Mutating a minibinder against a bacterial clan AA aspartic protease

The target was a clan AA aspartic protease from bacteria.

Target sequence: MSLKPAPKKVYRKHQTGVNKMGLVYAEIDLISIDDIVLSRRGFLDKDKIKQVTINALVDSGAYMLTINENVRAQLDLPFIEKQFGRLADETLLELDVVGPVEVRFENRRTTVDAIVLPGNTEVLLGSIPMEDMDILVDPKQQKLVVNPAHPYVATKHLK

Starting minibinder sequence: SNEELKIEYIKELNEAIAEGMNEEVVKKIPDLVRKYSPKLGLSGRERAELLGEVLKKFIEAYKNR

Every structure and binding outcome described here is a prediction from a computed model of the interface, not a measurement.

Mutant 1. L55F changed a leucine in the binder's third helix that lay against the target's Leu38, Arg41 and Phe43. Its effect on binding was evaluated against the starting design, the initial reference, and the prediction was strongly unfavorable. The mutant could not be placed reliably on the target, so its contacts were unknown. A rigid aromatic ring may have been too bulky for the space leucine filled. Leu55 stayed.

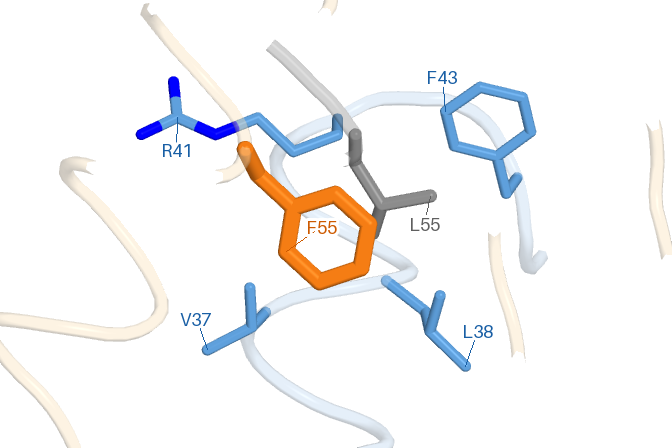
L55F is shown with the old side chain in gray, the new one in orange, and the target's Val37, Leu38, Arg41 and Phe43 in blue. Dashes in these pictures mark polar contacts in a single prediction; the text follows the consensus of the predictions, so the two can differ.

Mutant 2. K56D reversed the charge of a helix 3 residue that had rested against the target's Arg41. The mutation was predicted to be favorable for binding. Asp56 formed a salt bridge with Arg41, and the backbone of the binder's Gly52 gained a hydrogen bond to the same arginine. Replacing a repulsion between positive charges with an attraction probably accounted for the gain. This mutant became the reference.

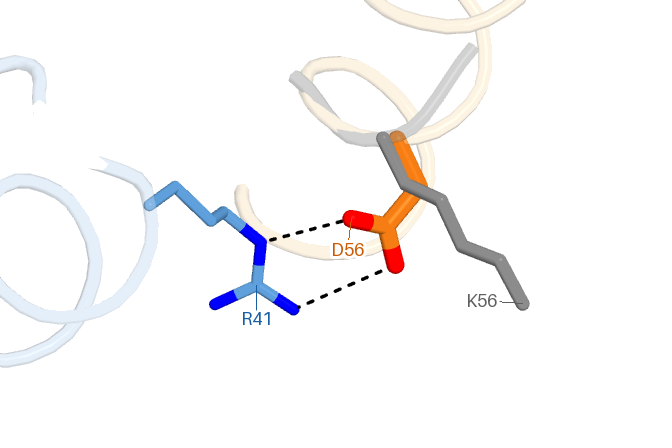
K56D is shown beside the target's Arg41.

Mutant 3. R47Y replaced a helix 3 arginine that made a salt bridge with the target's Asp34, touched its Pro78 and hydrogen-bonded to its Gly99 backbone. The resulting binder was expected to grip the target about as firmly as the reference. Tyr47 hydrogen-bonded to Asp34 and lay against both that residue and the target's Pro100. Meanwhile, the binder's Arg34 lost its bonds to target Asp76, and binder Pro38 left target Phe79. Gains and losses seemingly balanced, and the mutation was not kept.

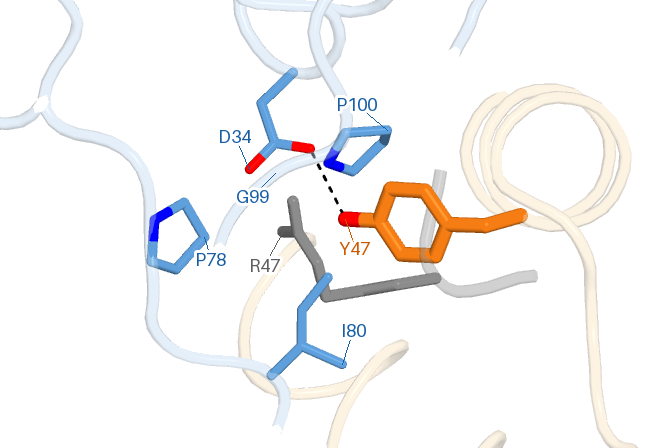
R47Y is shown with the target's Asp34, Pro78, Ile80, Gly99 and Pro100.

Mutant 4. G52D added an acidic side chain where the backbone of helix 3 hydrogen-bonded to the target's Arg41. The computed outcome for engagement of the target was essentially no change. Asp52 formed a salt bridge with Arg41 and touched target Val37, but the bridge between binder Arg34 and target Asp34 disappeared. With the binder's Asp56 already paired to Arg41, another acid may have had little to add. Gly52 was retained.

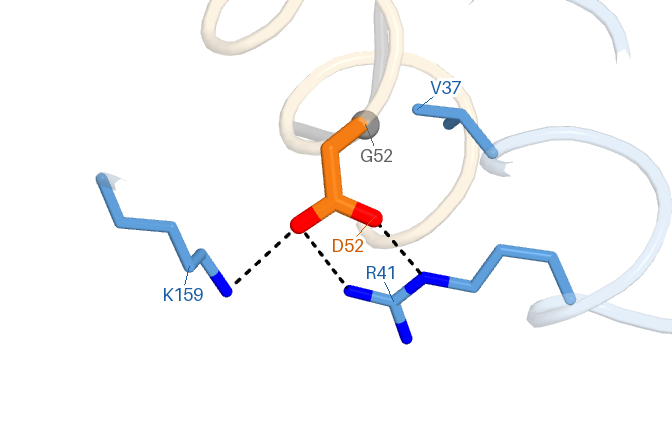
G52D is shown with the target's Val37, Arg41 and Lys159.

Mutant 5. D56Y put a tyrosine in place of the helix 3 aspartate paired with the target's Arg41. When its effect on binding was modeled, the call was strongly unfavorable. No dependable bound arrangement emerged. Tyrosine could not supply the negative charge, and its large ring may also have been hard to fit beside the arginine. The reference kept Asp56.

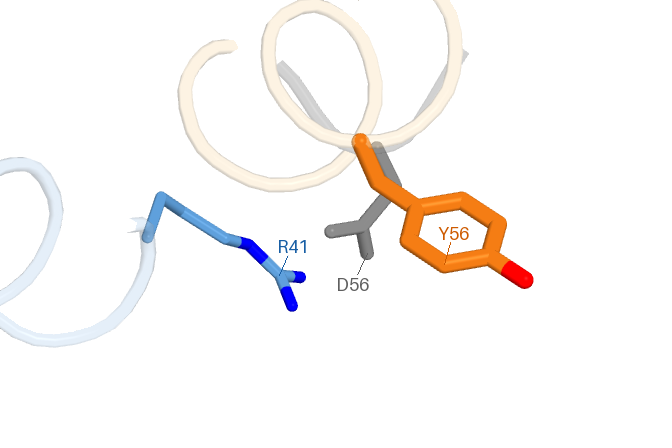
D56Y is shown next to the target's Arg41.

Mutant 6. L55R introduced a positive charge at the helix 3 position lying against the target's Leu38, Arg41 and Phe43. It was predicted to be highly unfavorable for binding. The model left the binder's placement uncertain, but an arginine here would plausibly be stranded among nonpolar groups and repelled by Arg41. Together with L55F, this suggested that both shape and nonpolar character mattered. The mutation was dropped.

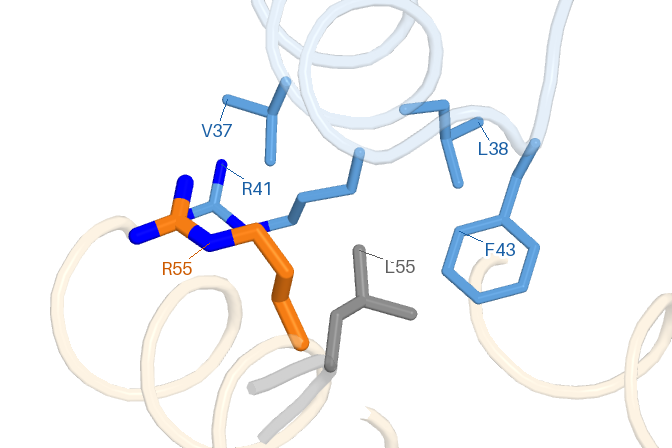
L55R is overlaid on the earlier design's pose, with the target's Val37, Leu38, Arg41 and Phe43.

Mutant 7. G44A added a methyl group to a helix 3 glycine whose backbone hydrogen-bonded to the target's Asp113. It yielded a binder predicted to hold the target more firmly than the reference did. Ala44 nestled against Thr111 and Val112 on a target strand, while the binder's Arg34 and Arg47 both reached target Ile80. Binder Arg34 also gave up target Asp76, binder Pro30 left target Leu38, and binder Arg45 came near the like-charged target Lys156. The new packing, perhaps helped by alanine's preference for helices, apparently outweighed these costs. G44A joined K56D in the reference.

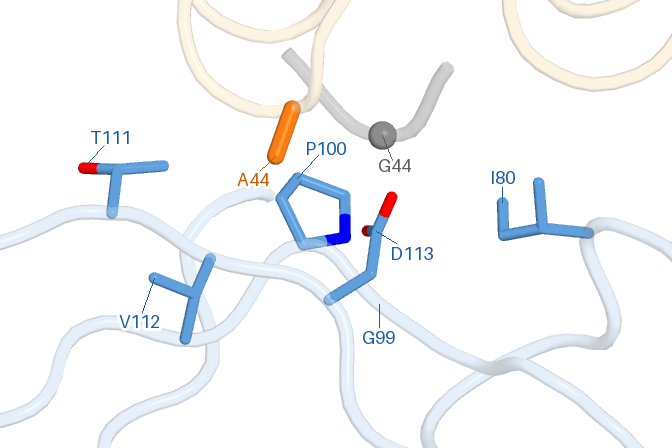
G44A is shown with the target's Ile80, Gly99, Pro100, Thr111, Val112 and Asp113.

Mutant 8. R47Y was made again, now in a reference where Arg47 touched the target's Ile80 and formed a salt bridge with its Asp113. Predicted engagement of the target was about unchanged. Tyr47 again hydrogen-bonded to target Asp34 and lay against it and Pro100. The binder's Ala44 also reached Pro100, while its Gly52 lost the hydrogen bond to target Arg41. Arginine and tyrosine both combine a packing surface with a polar tip, which may explain why either served. Arg47 stayed.

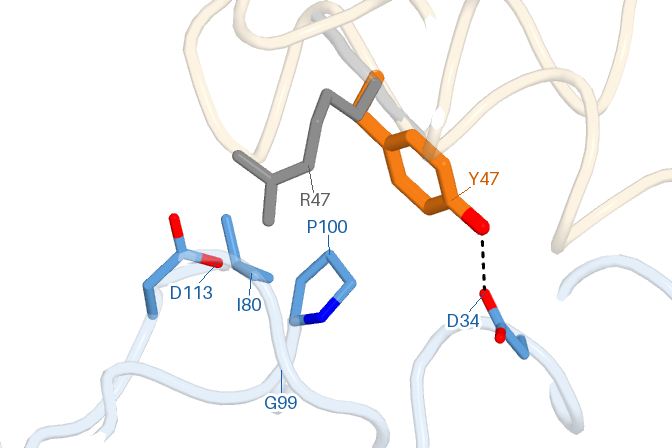
R47Y is shown with the target's Asp34, Ile80, Gly99, Pro100 and Asp113.

Mutant 9. R34L removed the charge from a binder residue in helix 2 that leaned on the target's Pro78 and Ile80. It was assessed for its effect on binding, and the prediction was neutral. Leu34 kept the contact with Pro78 but not with Ile80. This suggested that, in this reference, the arginine contributed mainly through its hydrocarbon stem, which leucine could imitate. The reference was unchanged.

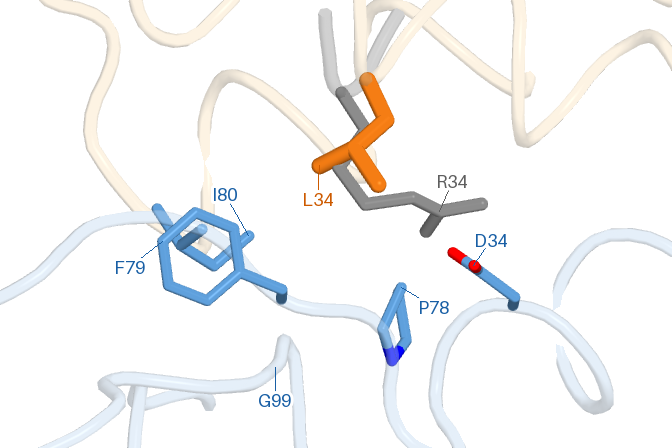
R34L is shown with the target's Asp34, Pro78, Phe79, Ile80 and Gly99.

Mutant 10. D56I exchanged the helix 3 aspartate that bridged to the target's Arg41 for a branched, nonpolar residue. The mutation was computed to be unfavorable for binding. Ile56 still touched Arg41, but the salt bridge was gone, as was the hydrogen bond from binder Gly52. A new contact between binder Leu55 and target Val37 did not compensate. Packing against this arginine seemed a poor substitute for pairing with its charge, and Asp56 remained.

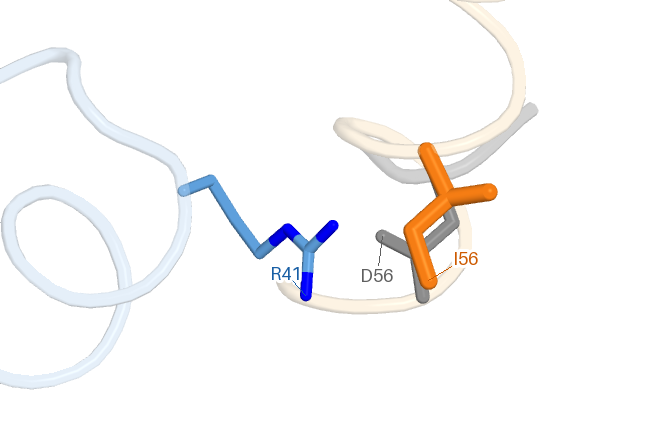
D56I is shown beside the target's Arg41.

Mutant 11. A44N placed a larger, polar side chain where the helix 3 alanine met the target's Thr111 and Val112. This binder was expected to grip the target far less firmly than the reference. The model gave no trustworthy complex to inspect. One plausible reading is that the helix ran too close to the target strand to admit an amide and satisfy its hydrogen bonds. Ala44 was kept.

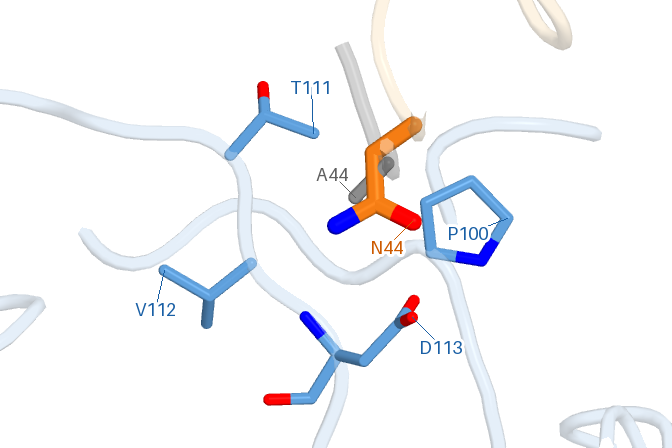
A44N is shown with the target's Pro100, Thr111, Val112 and Asp113.

Mutant 12. R34F put an aromatic ring at the helix 2 position touching the target's Pro78 and Ile80. The modeled outcome for engagement of the target was a loss. Phe34 contacted the target's Asp34, Pro78 and Pro100, but neither it nor the binder's Arg47 now reached Ile80. Since leucine had been tolerated, the missing charge was unlikely to be the cause. More probably, the ring disturbed neighboring packing or shielded the target's Asp34 from water. The mutation was set aside.

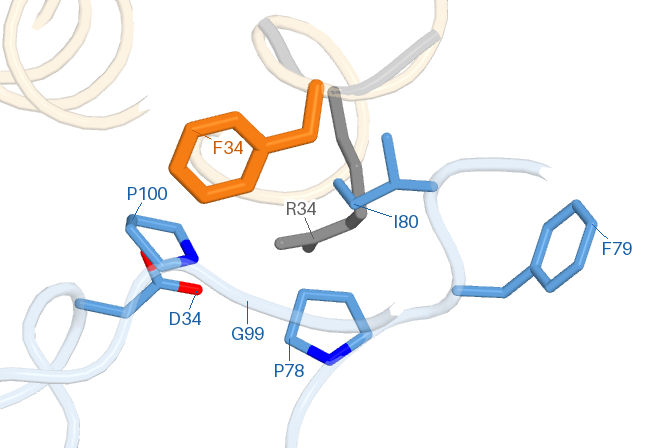
R34F is shown with the target's Asp34, Pro78, Phe79, Ile80, Gly99 and Pro100.

Mutant 13. D56E/I59L made two conservative changes in helix 3, where Asp56 paired with the target's Arg41 and Ile59 lay against its Arg41 and Phe43. The pair was predicted to be unfavorable for binding. Glu56 kept the salt bridge and also lay along Arg41, Leu59 kept the same partners, and binder Leu55 gained target Val37. These contacts did not explain the decline, and this mutant alone could not assign it to either mutation. Neither was carried forward.

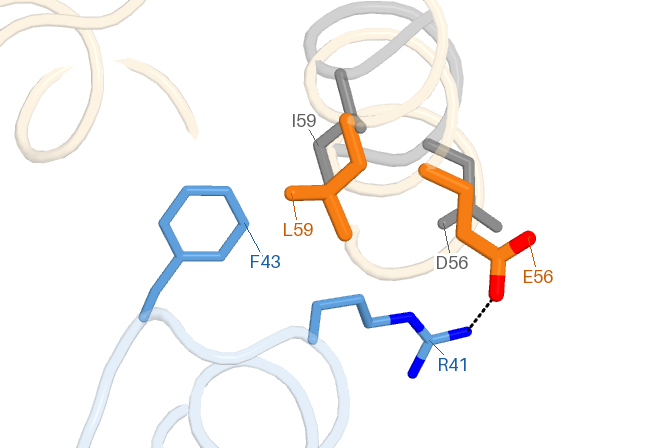
D56E/I59L is shown with the target's Arg41 and Phe43.

Mutant 14. A44I enlarged the small helix 3 side chain facing the target's Thr111 and Val112 while keeping it nonpolar. It gave a binder with a much weaker predicted grip than the reference. Ile44 touched both residues and target Asp113 as well, and binder Arg45 was no longer near target Lys156. Those changes looked harmless in themselves, but alongside A44N the result pointed to a size limit: extra bulk may have kept the helix from seating properly. Ala44 stayed.

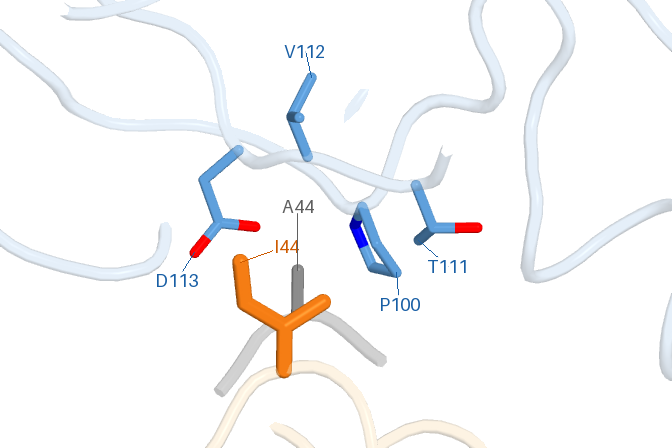
A44I is shown with the target's Pro100, Thr111, Val112 and Asp113.

Mutant 15. L51A shortened a helix 3 leucine that rested on Asp34 and Val37 in a target helix. The predicted result was a loss of engagement. Ala51 only grazed Val37 and no longer reached Asp34. The truncation probably left a gap between the two helices, so the methyl group that suited binder position 44 appeared too small here. Leu51 was retained.

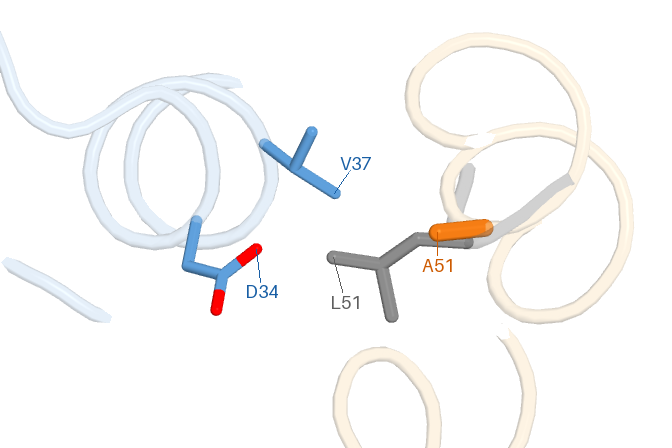
L51A is shown with the target's Asp34 and Val37.

Mutant 16. R34K/A48D changed both the helix 2 arginine lying on the target's Pro78 and Ile80 and a helix 3 alanine that just brushed its Ile33 and Val37. The pair was evaluated together, and the computed call for binding was strongly unfavorable. Lys34 kept only Pro78, Asp48 pressed against Ile33, and binder Ala44 lost target Thr111. A carboxylate against a nonpolar surface was a plausible cause, especially as R34L had been tolerated, but neither mutation was tested alone. Both were discarded.

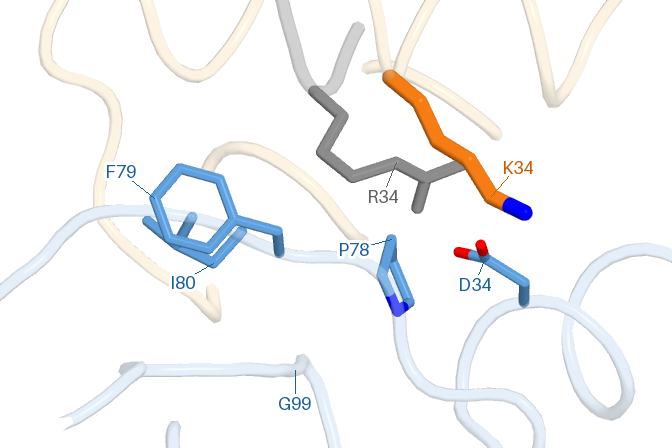
R34K is shown with the target's Asp34, Pro78, Phe79, Ile80 and Gly99.

Mutant 17. P38V/F58Y replaced a helix 2 proline that only skimmed the target's Ile80 and Glu81, and a helix 3 phenylalanine with no consistent target contact. The combination was predicted to be highly favorable for binding. Val38 settled against Ile80, Tyr58 met target Phe43, and binder Leu55 added target Val37. Fuller packing on two separate target loops was the likely reason, and removing a proline may also have steadied helix 2, although the mutations' shares could not be separated. Both entered the reference.

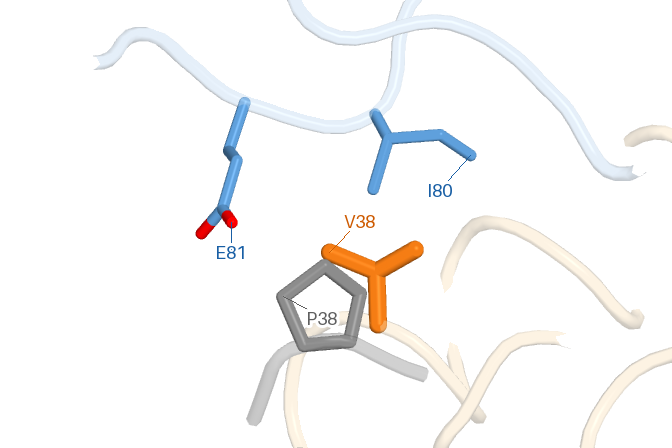
P38V is shown with the target's Ile80 and Glu81.

Mutant 18. I59L moved the branch point of the helix 3 side chain lying against the target's Arg41 and Phe43. The mutation was predicted to be neutral for binding. Leu59 touched the same residues, so either aliphatic shape seemed to fit. This made D56E the likelier source of the loss in mutant 13, although the reference had changed in between. Ile59 stayed.

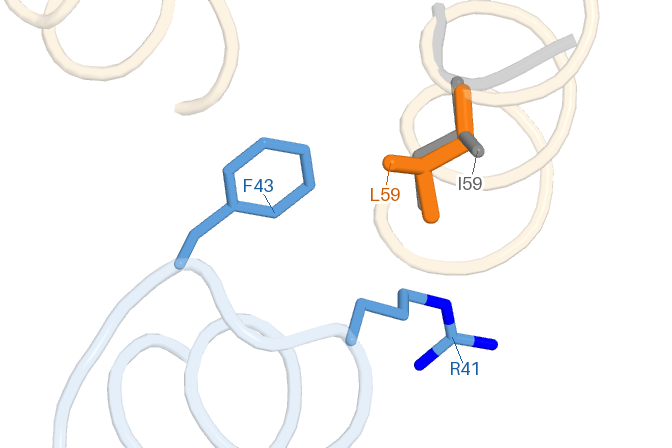
I59L is shown with the target's Arg41 and Phe43.

The best design overall was mutant 17, which carried P38V/G44A/K56D/F58Y. Its interface was modeled with confidence, and its predicted binding was far better than that of the starting design.

Final sequence: SNEELKIEYIKELNEAIAEGMNEEVVKKIPDLVRKYSVKLGLSARERAELLGEVLDKYIEAYKNR

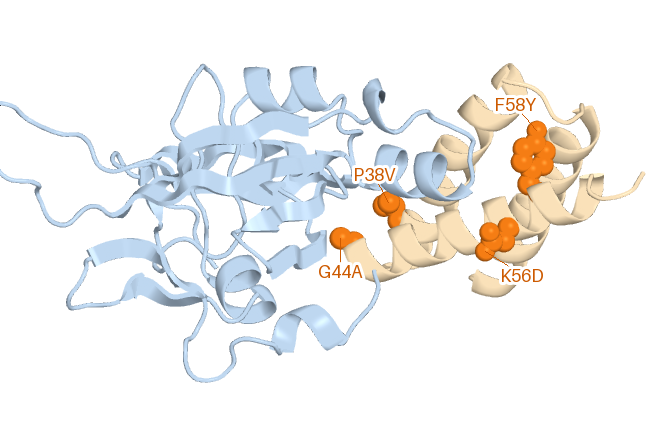
The whole final complex is shown with the target in pale blue, the binder in pale orange, and the side chains that differ from the start as orange spheres.

For this target, the predictions favored a binder whose third helix laid well-fitted, largely nonpolar side chains along the target's Val37, Leu38, Arg41 and Phe43. That meant leucine at binder positions 51 and 55 and isoleucine or leucine at 59, with the binder's Met21, Val26 and Tyr58 also gathered around Phe43. The target's Arg41 was best served by a short acidic partner, aspartate at binder position 56, alongside a backbone hydrogen bond from Gly52. An additional acid at 52 brought no predicted benefit.

Across the rest of the site, the predictions favored alanine at binder position 44, against the target's Thr111 and Val112, and valine at 38, against its Ile80, though Val38 was only tested together with Tyr58. Binder position 47 accepted arginine or tyrosine, and 34 accepted arginine or leucine. The changes to avoid in the binder were side chains larger than alanine at 44, an aromatic ring or positive charge at 55, loss of the negative charge at 56, truncation at 51, phenylalanine at 34 and, less certainly, glutamate at 56 or an acid at 48.